The target is a DUF3558 domain-containing protein from Nocardia, possibly just one domain of it: MGFAIATAMALVGCESSSSEGDMFPSSPLPAAEPSLAASVPQGYDPCKDISAEVLASENLTLRGQADAEADGGVKWRGCRYGRSDGYVVSIRATNLTVEVVRGKQLPEAQEFTIAGRRAISTRQFDGPYIKEACTVDVSMQGGSLEFNLNNPASNRDTGSVDSCELARRLTEKVVPTMPATA

The starting design is a 74-residue minibinder: MDLEKLSDAQLYFIYYSRQEYLDDLKEGDVYLTPEREKLYEDMKDLLENDPKFRKRIEKLKQKNPFPDIPYILD

Predicted starting complex, target first:
Amino acid sequence: MGFAIATAMALVGCESSSSEGDMFPSSPLPAAEPSLAASVPQGYDPCKDISAEVLASENLTLRGQADAEADGGVKWRGCRYGRSDGYVVSIRATNLTVEVVRGKQLPEAQEFTIAGRRAISTRQFDGPYIKEACTVDVSMQGGSLEFNLNNPASNRDTGSVDSCELARRLTEKVVPTMPATA
Amino acid sequence: MDLEKLSDAQLYFIYYSRQEYLDDLKEGDVYLTPEREKLYEDMKDLLENDPKFRKRIEKLKQKNPFPDIPYILD
């Protein structure tokens, strides 16, 4: 109906588009990407709040902090976990939302739901070694919880398993323990 | 596999997978398949002997301090 009206304000609107042909043949603003929250979600700390039972069930131990920042105010706060002869995973709260990640059109994107939360898995690159790295983002208030899992095929304990299978398994253990308000 | 022909994201993944392997080696026994062993030896040789390859890796590290965040390299 009047979906392009908010763009008359020059910069901001919840209406979106970068092309003519979507469902509204007007030229939407690049600022149609949702504005990011100023900080990462506060409702769950992946460095402290992951239950010992979940970590033990995957033989994961803390390996260090994994905080990062990128242009455009994108932020990550979290920790890196690993297991001997197995995968390494960084688990971070980020102000990127599942919707923003979906819009990046990364290889093999798959959307699903965990414990009532929208989630998306993607590959970190295309071509050789594609099965050795996977990202899962799970919606949170103000962003998402992002799992970046690396599993070289030579890993003795986990190398025969696709990285996205491992990432999905881990997220299915972590996410149900999160507070509903996270 | 010819490391120089990999995309930036693939190359950076292999680079840091090797760094993780080297860190794990400090903790004890770590198995590599012969194929992965050759891949990591080729990486080592390029890092030691090819200034253009080192420069490519350094640019990737400046752009993305964590190789597992693919959004930064795109």
């Amino acid at each position: 109906m009047g979906f392009a009206i908010a763009t008359a304000m020059a910069l901001v609107g919840c209406e979106s588009s970068s092309s003519e042909g979507d469902m509204f043949p007007s030229s939407p603003l690049p600022a149609a990407e949702p504005s990011l929250a100023a900080s990462v979600p506060q409702g769950y700390d992946p460095c402290k709040d992951i239950s010992a039972e979940v970590l033990a069930s995957e033989n994961l131990t803390l390996r260090g902090q994994a905080d990062a920042e990128a242009d455009g105010g994108v932020k990550w706060r979290g920790c890196r976990y690993g297991r001997s002869d197995g995968y390494v995973v960084s688990i971070r709260a980020t102000n990127l939302t599942v919707e923003v990640v979906r819009g990046k059109q990364l290889p093999e994107a798959q959307e699903f739901t965990i414990a009532g939360r929208r989630a998306i898995s993607t590959r970190q690159f295309d071509g050789p070694y594609i099965k050795e790295a996977c990202t899962v983002d799970v919606s949170m208030q103000g962003g998402s919880l992002e799992f970046n899992l690396n599993n070289p095929a030579s890993n003795r304990d986990t190398g025969s398993v696709d990285s996205c299978e491992l990432a999905r398994r881990l997220t299915e253990k972590v996410v149900p323990t999160m507070p509903a308000t996270a | 596999m010819d490391l120089e022909k990999l995309s930036d994201a693939q190359l950076y993944f292999i680079y840091y997978s090797r760094q993780e392997y080297l860190d794990d080696l400090k903790e004890g026994d770590v198995y590599l398949t012969p194929e992965r062993e050759k891949l990591y030896e080729d990486m080592k040789d390029l890092l030691e002997n090819d200034p253009k390859f080192r420069k490519r890796i350094e640019k990737l590290k400046q752009k993305n301090p964590f190789p597992d965040i693919p959004y930064i390299l795109d």

The site includes a target loop carrying F125, P128 and Y129, the nearby E132 and S154, and a strand surface bearing W76, R92 and N148. The binder's first helix lies against the loop, R36 in its second helix pairs with target E132, and its tail crosses the strands to place Y71 among target L96, V101, K104 and L106. All structures and effects described here are model predictions, untested by experiment. Each mutant is built from the current lead, initially the starting design, and compared with it.

L6I+Q10R+Y31K is predicted to diminish binding greatly. In the lead, binder L6 rests on target Y129, Q10 hydrogen-bonds to the target backbone at D126 and P128, and Y31 lies against target R156. A lysine beside that arginine could be repelled, but the mutant has no reliable placement, so the cause stays open.

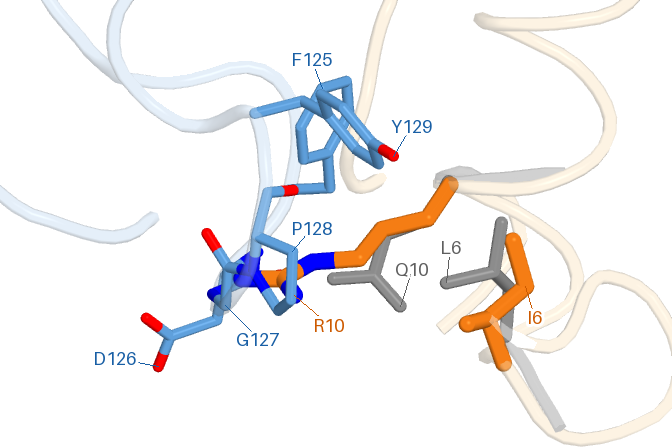
Q10R and L6I, laid onto the earlier pose near target F125 to Y129, with old side chains gray, new ones orange and target residues blue. Here and below, any dashes link polar atoms that lie close in one sampled model; some don't hold up in repeat predictions, and the text doesn't count them.

With E20W+D29I+Y71R, predicted affinity falls steeply. Binder residue 20 trades its salt bridge to target R80 for packing on R80, V88 and N150, while I29 only grazes target D85. R71 gives up the tyrosine's pocket and its hydrogen bonds to target D137 and E146, bonding to target Q124 instead as the binder shifts. A flexible, charged side chain is probably a poor substitute for a ring among nonpolar groups.

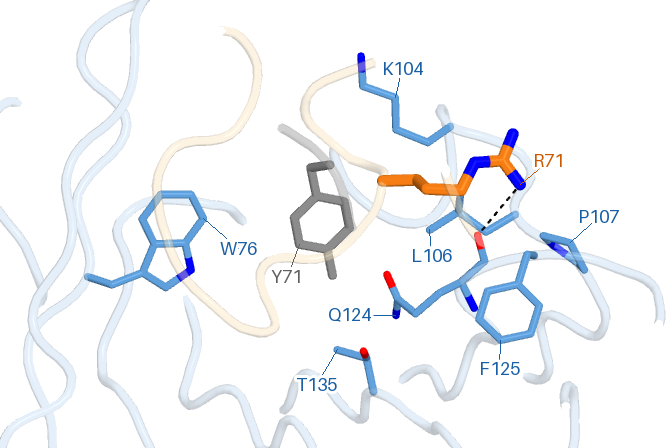
Y71R, with target W76, K104, L106, Q124 and T135.

L32F+R36Y scores far below the lead, and no dependable pose emerges. Binder L32 only skims target S154, whereas R36 packs against it and forms a salt bridge with target E132. Tyrosine cannot supply that positive charge, which may explain the loss.

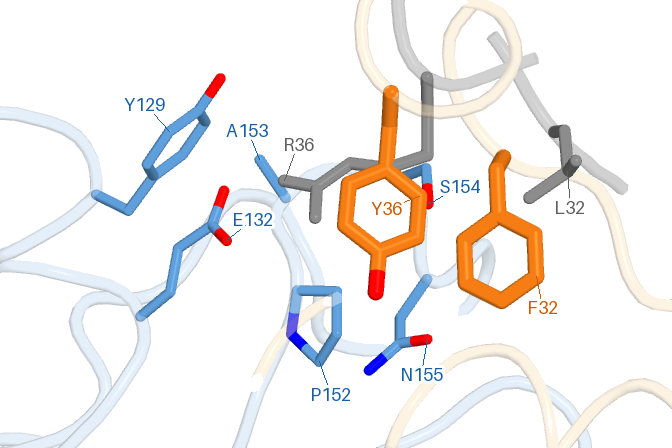
R36Y and L32F, laid onto the earlier pose beside target Y129, E132 and S154.

A9D+Q10E is predicted to boost binding, and becomes the current lead. In the binder's first helix, D9 keeps the alanine's contact with target F125. E10 packs along target F125, G127, P128 and Y129, and now hydrogen-bonds to the Y129 backbone. A carboxylate is a good acceptor for a backbone NH, so it plausibly suits this loop, though the two changes are not separated. Binder L6 also gains contact with target P128.

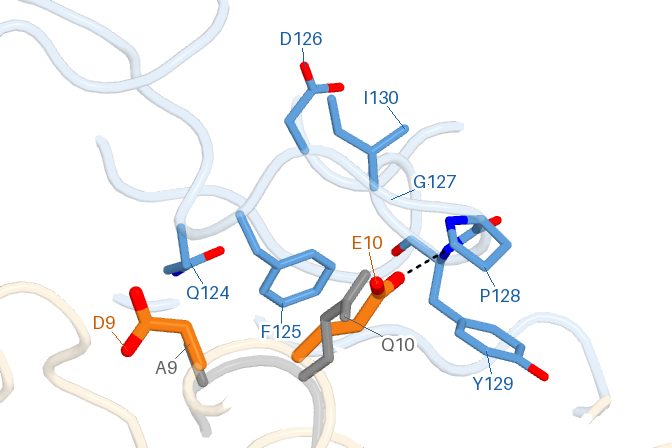
Q10E and A9D against the target loop from Q124 to I130.

Predicted binding is much weaker for L6I+Y71R+I72T, which adopts a different pose. Binder I6 loses the leucine's hold on target P128 and Y129, and T72 lacks the isoleucine's packing on target A70 and W76. R71 leaves the pocket for a salt bridge with target D71. That new ion pair apparently cannot repay so much lost packing.

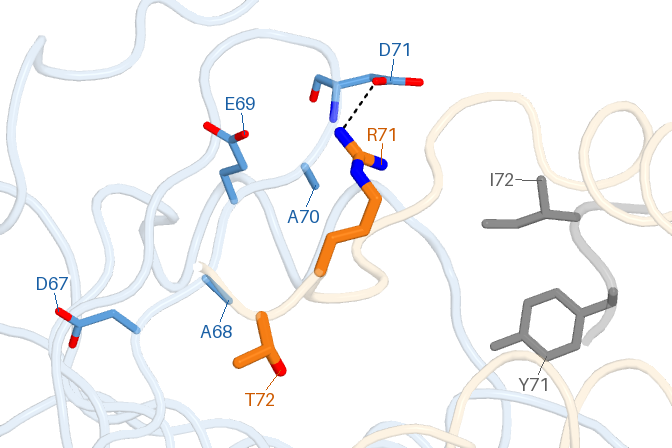
Y71R and I72T near target D67 to D71, with the old binder laid onto the new pose.

E10I+I69W+Y71E scores below the lead. Binder I10 still packs along the target loop but cannot make the glutamate's hydrogen bond. As the pose shifts, residue 69 swaps target W76 and R92 for R80, and E71 finds no lasting partner. With neither charged replacement occupying the pocket, the tyrosine's ring seems to matter.

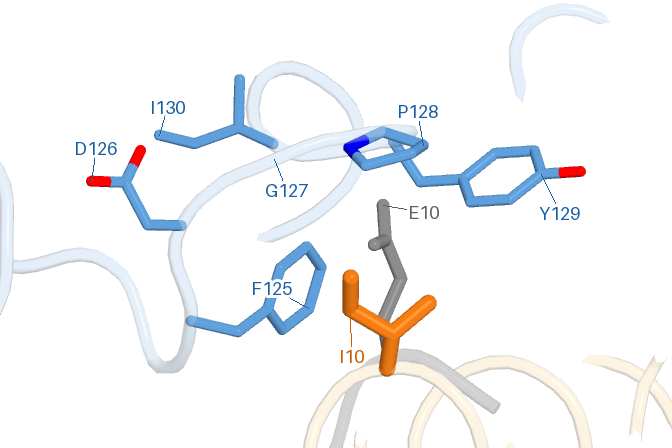
E10I beside target F125, G127, P128 and Y129.

D9N+R36A+D68N is predicted to be strongly deleterious. Binder N9 stays on target F125 and adds a hydrogen bond to the Q124 backbone. In the tail, N68 loses the aspartate's links to target S90 and R92 but bonds to N148 and N150. A36 is too short and uncharged to pair with target E132. Salt bridges thus vanish at both 36 and 68, and this mutant alone cannot tell which matters more.

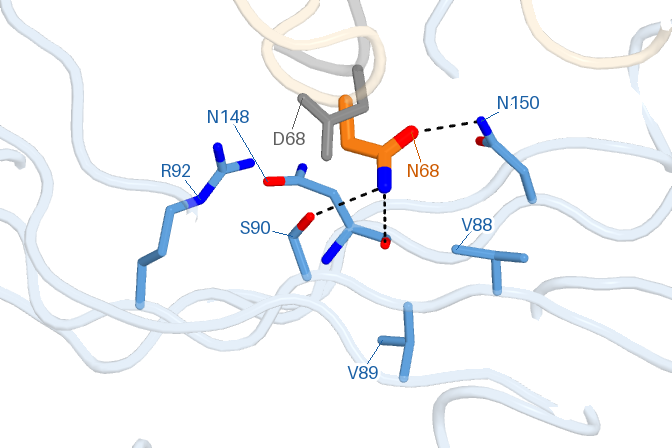
D68N among target S90, R92, N148 and N150.

For Y16F+R36K, predicted affinity drops sharply. Binder residue 16 is marginal before and after, brushing target N150. K36 keeps the salt bridge to target E132 but packs on Y129 instead of S154, and binder L6 slips off the target loop. Charge alone may therefore be insufficient at 36, where arginine's broad, flat tip could also position the helix.

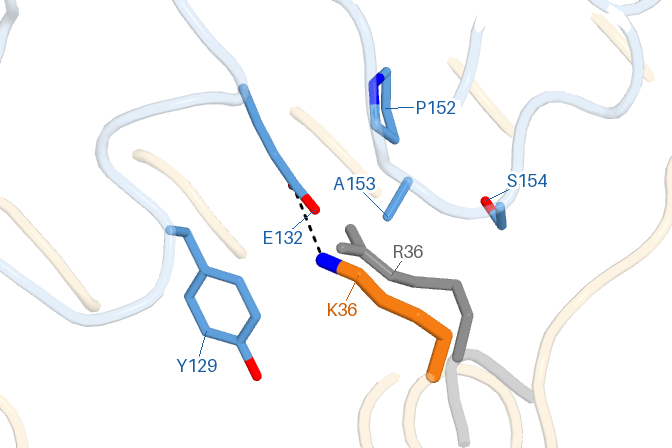
R36K with target Y129, E132 and S154.

R36Q+D68E is predicted to diminish binding severely, leaving the binder's placement uncertain. Glutamine removes the charge facing target E132. Glutamate keeps the charge that paired with target R92, but its extra length might disturb the fit near S90 and N148.

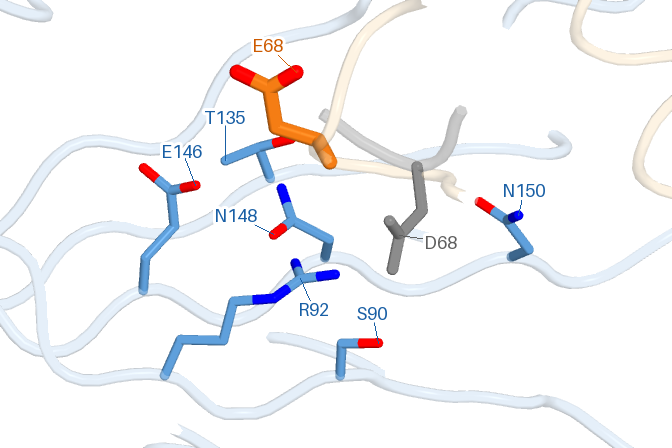
D68E, laid onto the earlier pose near target S90, R92 and N148.

E10W+L32Y+I69F also scores far below the lead. Large rings replace the binder's glutamate on the target loop, its peripheral L32, and its isoleucine on target W76 and R92. Crowding and the loss of the glutamate's hydrogen bond are plausible causes, but there is no trustworthy pose to check.

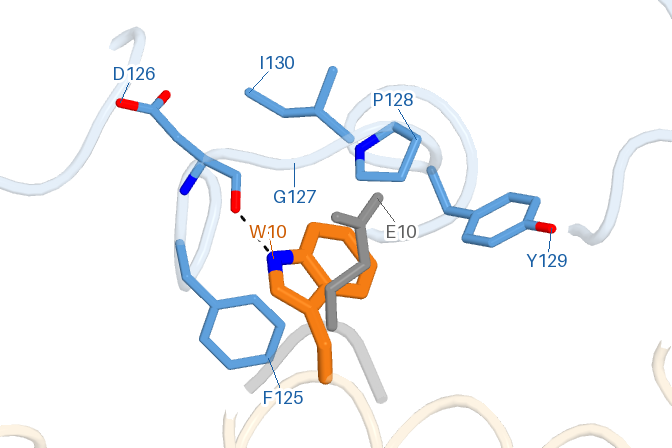
E10W at the target loop from F125 to I130.

F13Y+R54K+D68N is predicted to be beneficial, and takes over as the current lead. Binder Y13 retains the phenylalanine's packing on target F125, E132, A133 and N150, while its hydroxyl allows a new hydrogen bond to E132. Residue 54, in the third helix, stays clear of the target. N68 gives up the salt bridge to target R92 and, in a shifted pose, makes backbone hydrogen bonds with target Q124, T135 and N148. Binder E20 gains contacts with target V88 and N150. No single change can claim the gain, but D68N is evidently tolerable here, which casts suspicion on R36A in the earlier mutant.

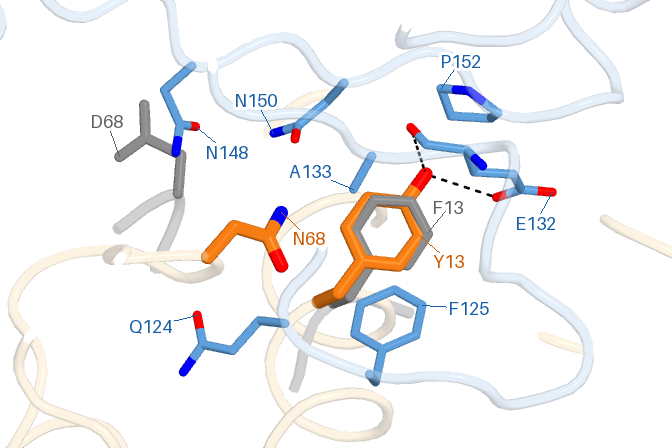
F13Y and D68N with target Q124, F125, E132, N148 and N150.

Predicted binding is far weaker with D23E+V30G. Binder E23 just reaches target R80, where the aspartate had no regular contact, and G30 loses a faint touch on target D85. Such small differences hardly explain the result. Glycine may loosen the binder's loop: the pose moves, and binder E20 loses its bond to target N150.

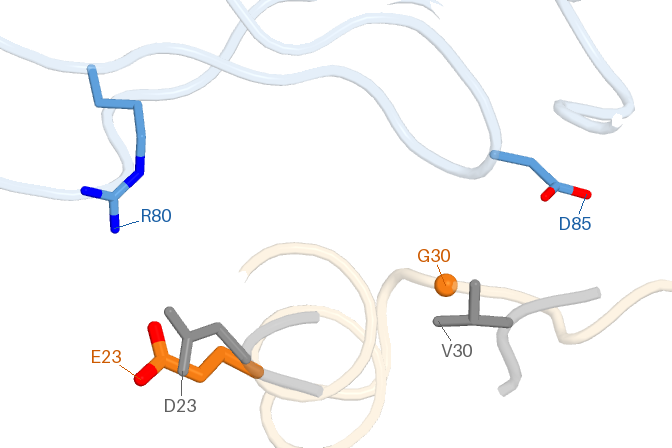
V30G and D23E near target R80 and D85.

With D9A+E10V+I72V, predicted affinity falls. Binder A9 keeps target F125 but loses Q124, while V10 loses target G127, P128 and the hydrogen bond to Y129. Residue 72 is now off the interface with either side chain. The binder shifts and L6 lets go of the loop, consistent with E10 helping to anchor this region.

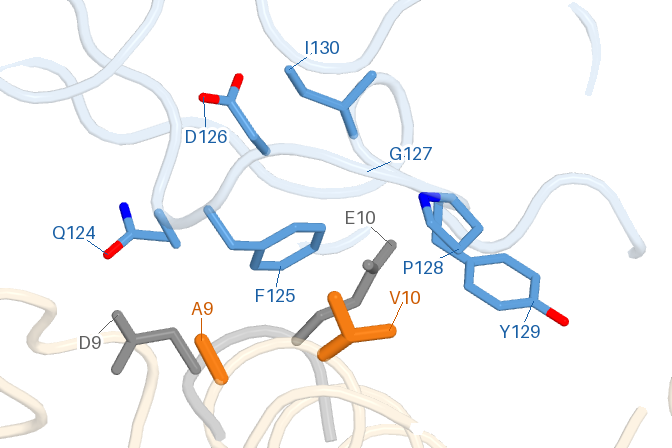
E10V and D9A against target Q124 to I130.

R36F+P65I+L73S is predicted to be highly deleterious and yields no credible pose. The binder loses the arginine that pairs with target E132 and the proline resting on target A68 and A70; L73 had no stable contact. The missing arginine is a likely culprit, though replacing proline could also relax the tail.

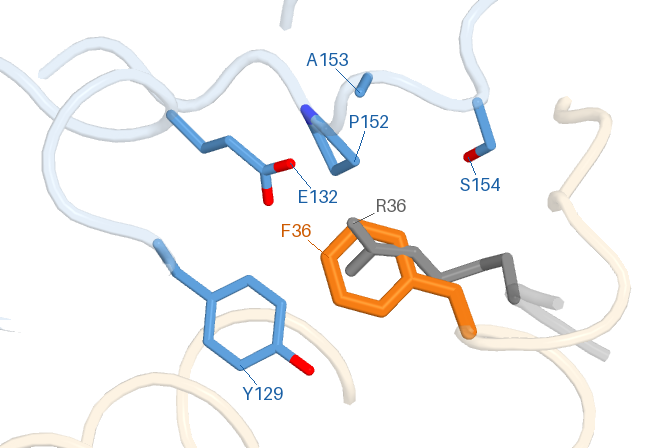
R36F facing target E132, P152 and S154.

D23E+P67A scores far below the lead. Binder residue 23 makes no sustained contact in either form. P67 makes a backbone hydrogen bond with target N148, whereas A67 only brushes N148 and Q124, and the shifted binder loses packing on target G127 and P128. Proline may hold the tail in shape, but D23E appears in both of these last low-scoring mutants with a shifted pose and a change at 23, and cannot be cleared.

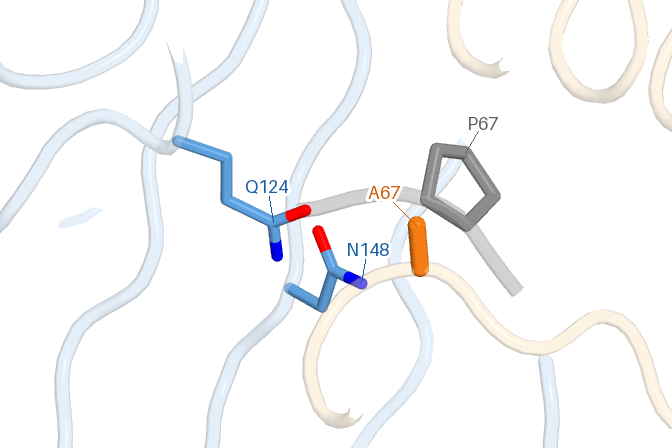
P67A beside target Q124 and N148.

The best design overall carries A9D+Q10E+F13Y+R54K+D68N, and its interface is confidently predicted: MDLEKLSDDELYYIYYSRQEYLDDLKEGDVYLTPEREKLYEDMKDLLENDPKFKKRIEKLKQKNPFPNIPYILD

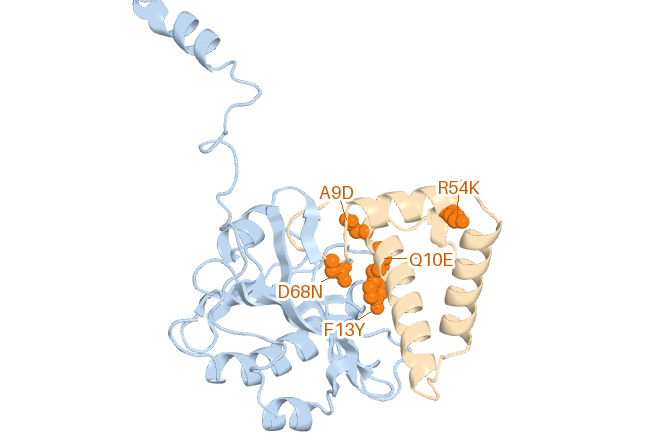
The final complex, with the target pale blue, the binder pale orange and side chains that differ from the start as orange spheres.

Since changes always come in groups, the lessons for individual positions are inferences. Along the target's F125 to Y129 loop, the predictions favor leucine at binder position 6, aspartate at 9, and a glutamate at 10 that both packs and accepts a backbone hydrogen bond. Around target E132 they favor a ring with a hydroxyl at binder 13 and arginine at 36; every mutant replacing that arginine, even with lysine, scores far lower.

In the binder's tail, they favor proline at 67 and asparagine at 68, whose backbones bond to target N148, with F66 and I69 on target W76, and P70 and Y71 covering the patch around target L96. They weigh against charge at 71, larger rings at 69, nonpolar or positive residues at 10, and casual changes at the margins, such as D23E or V30G, where even sparse contact does not make a position safe to alter.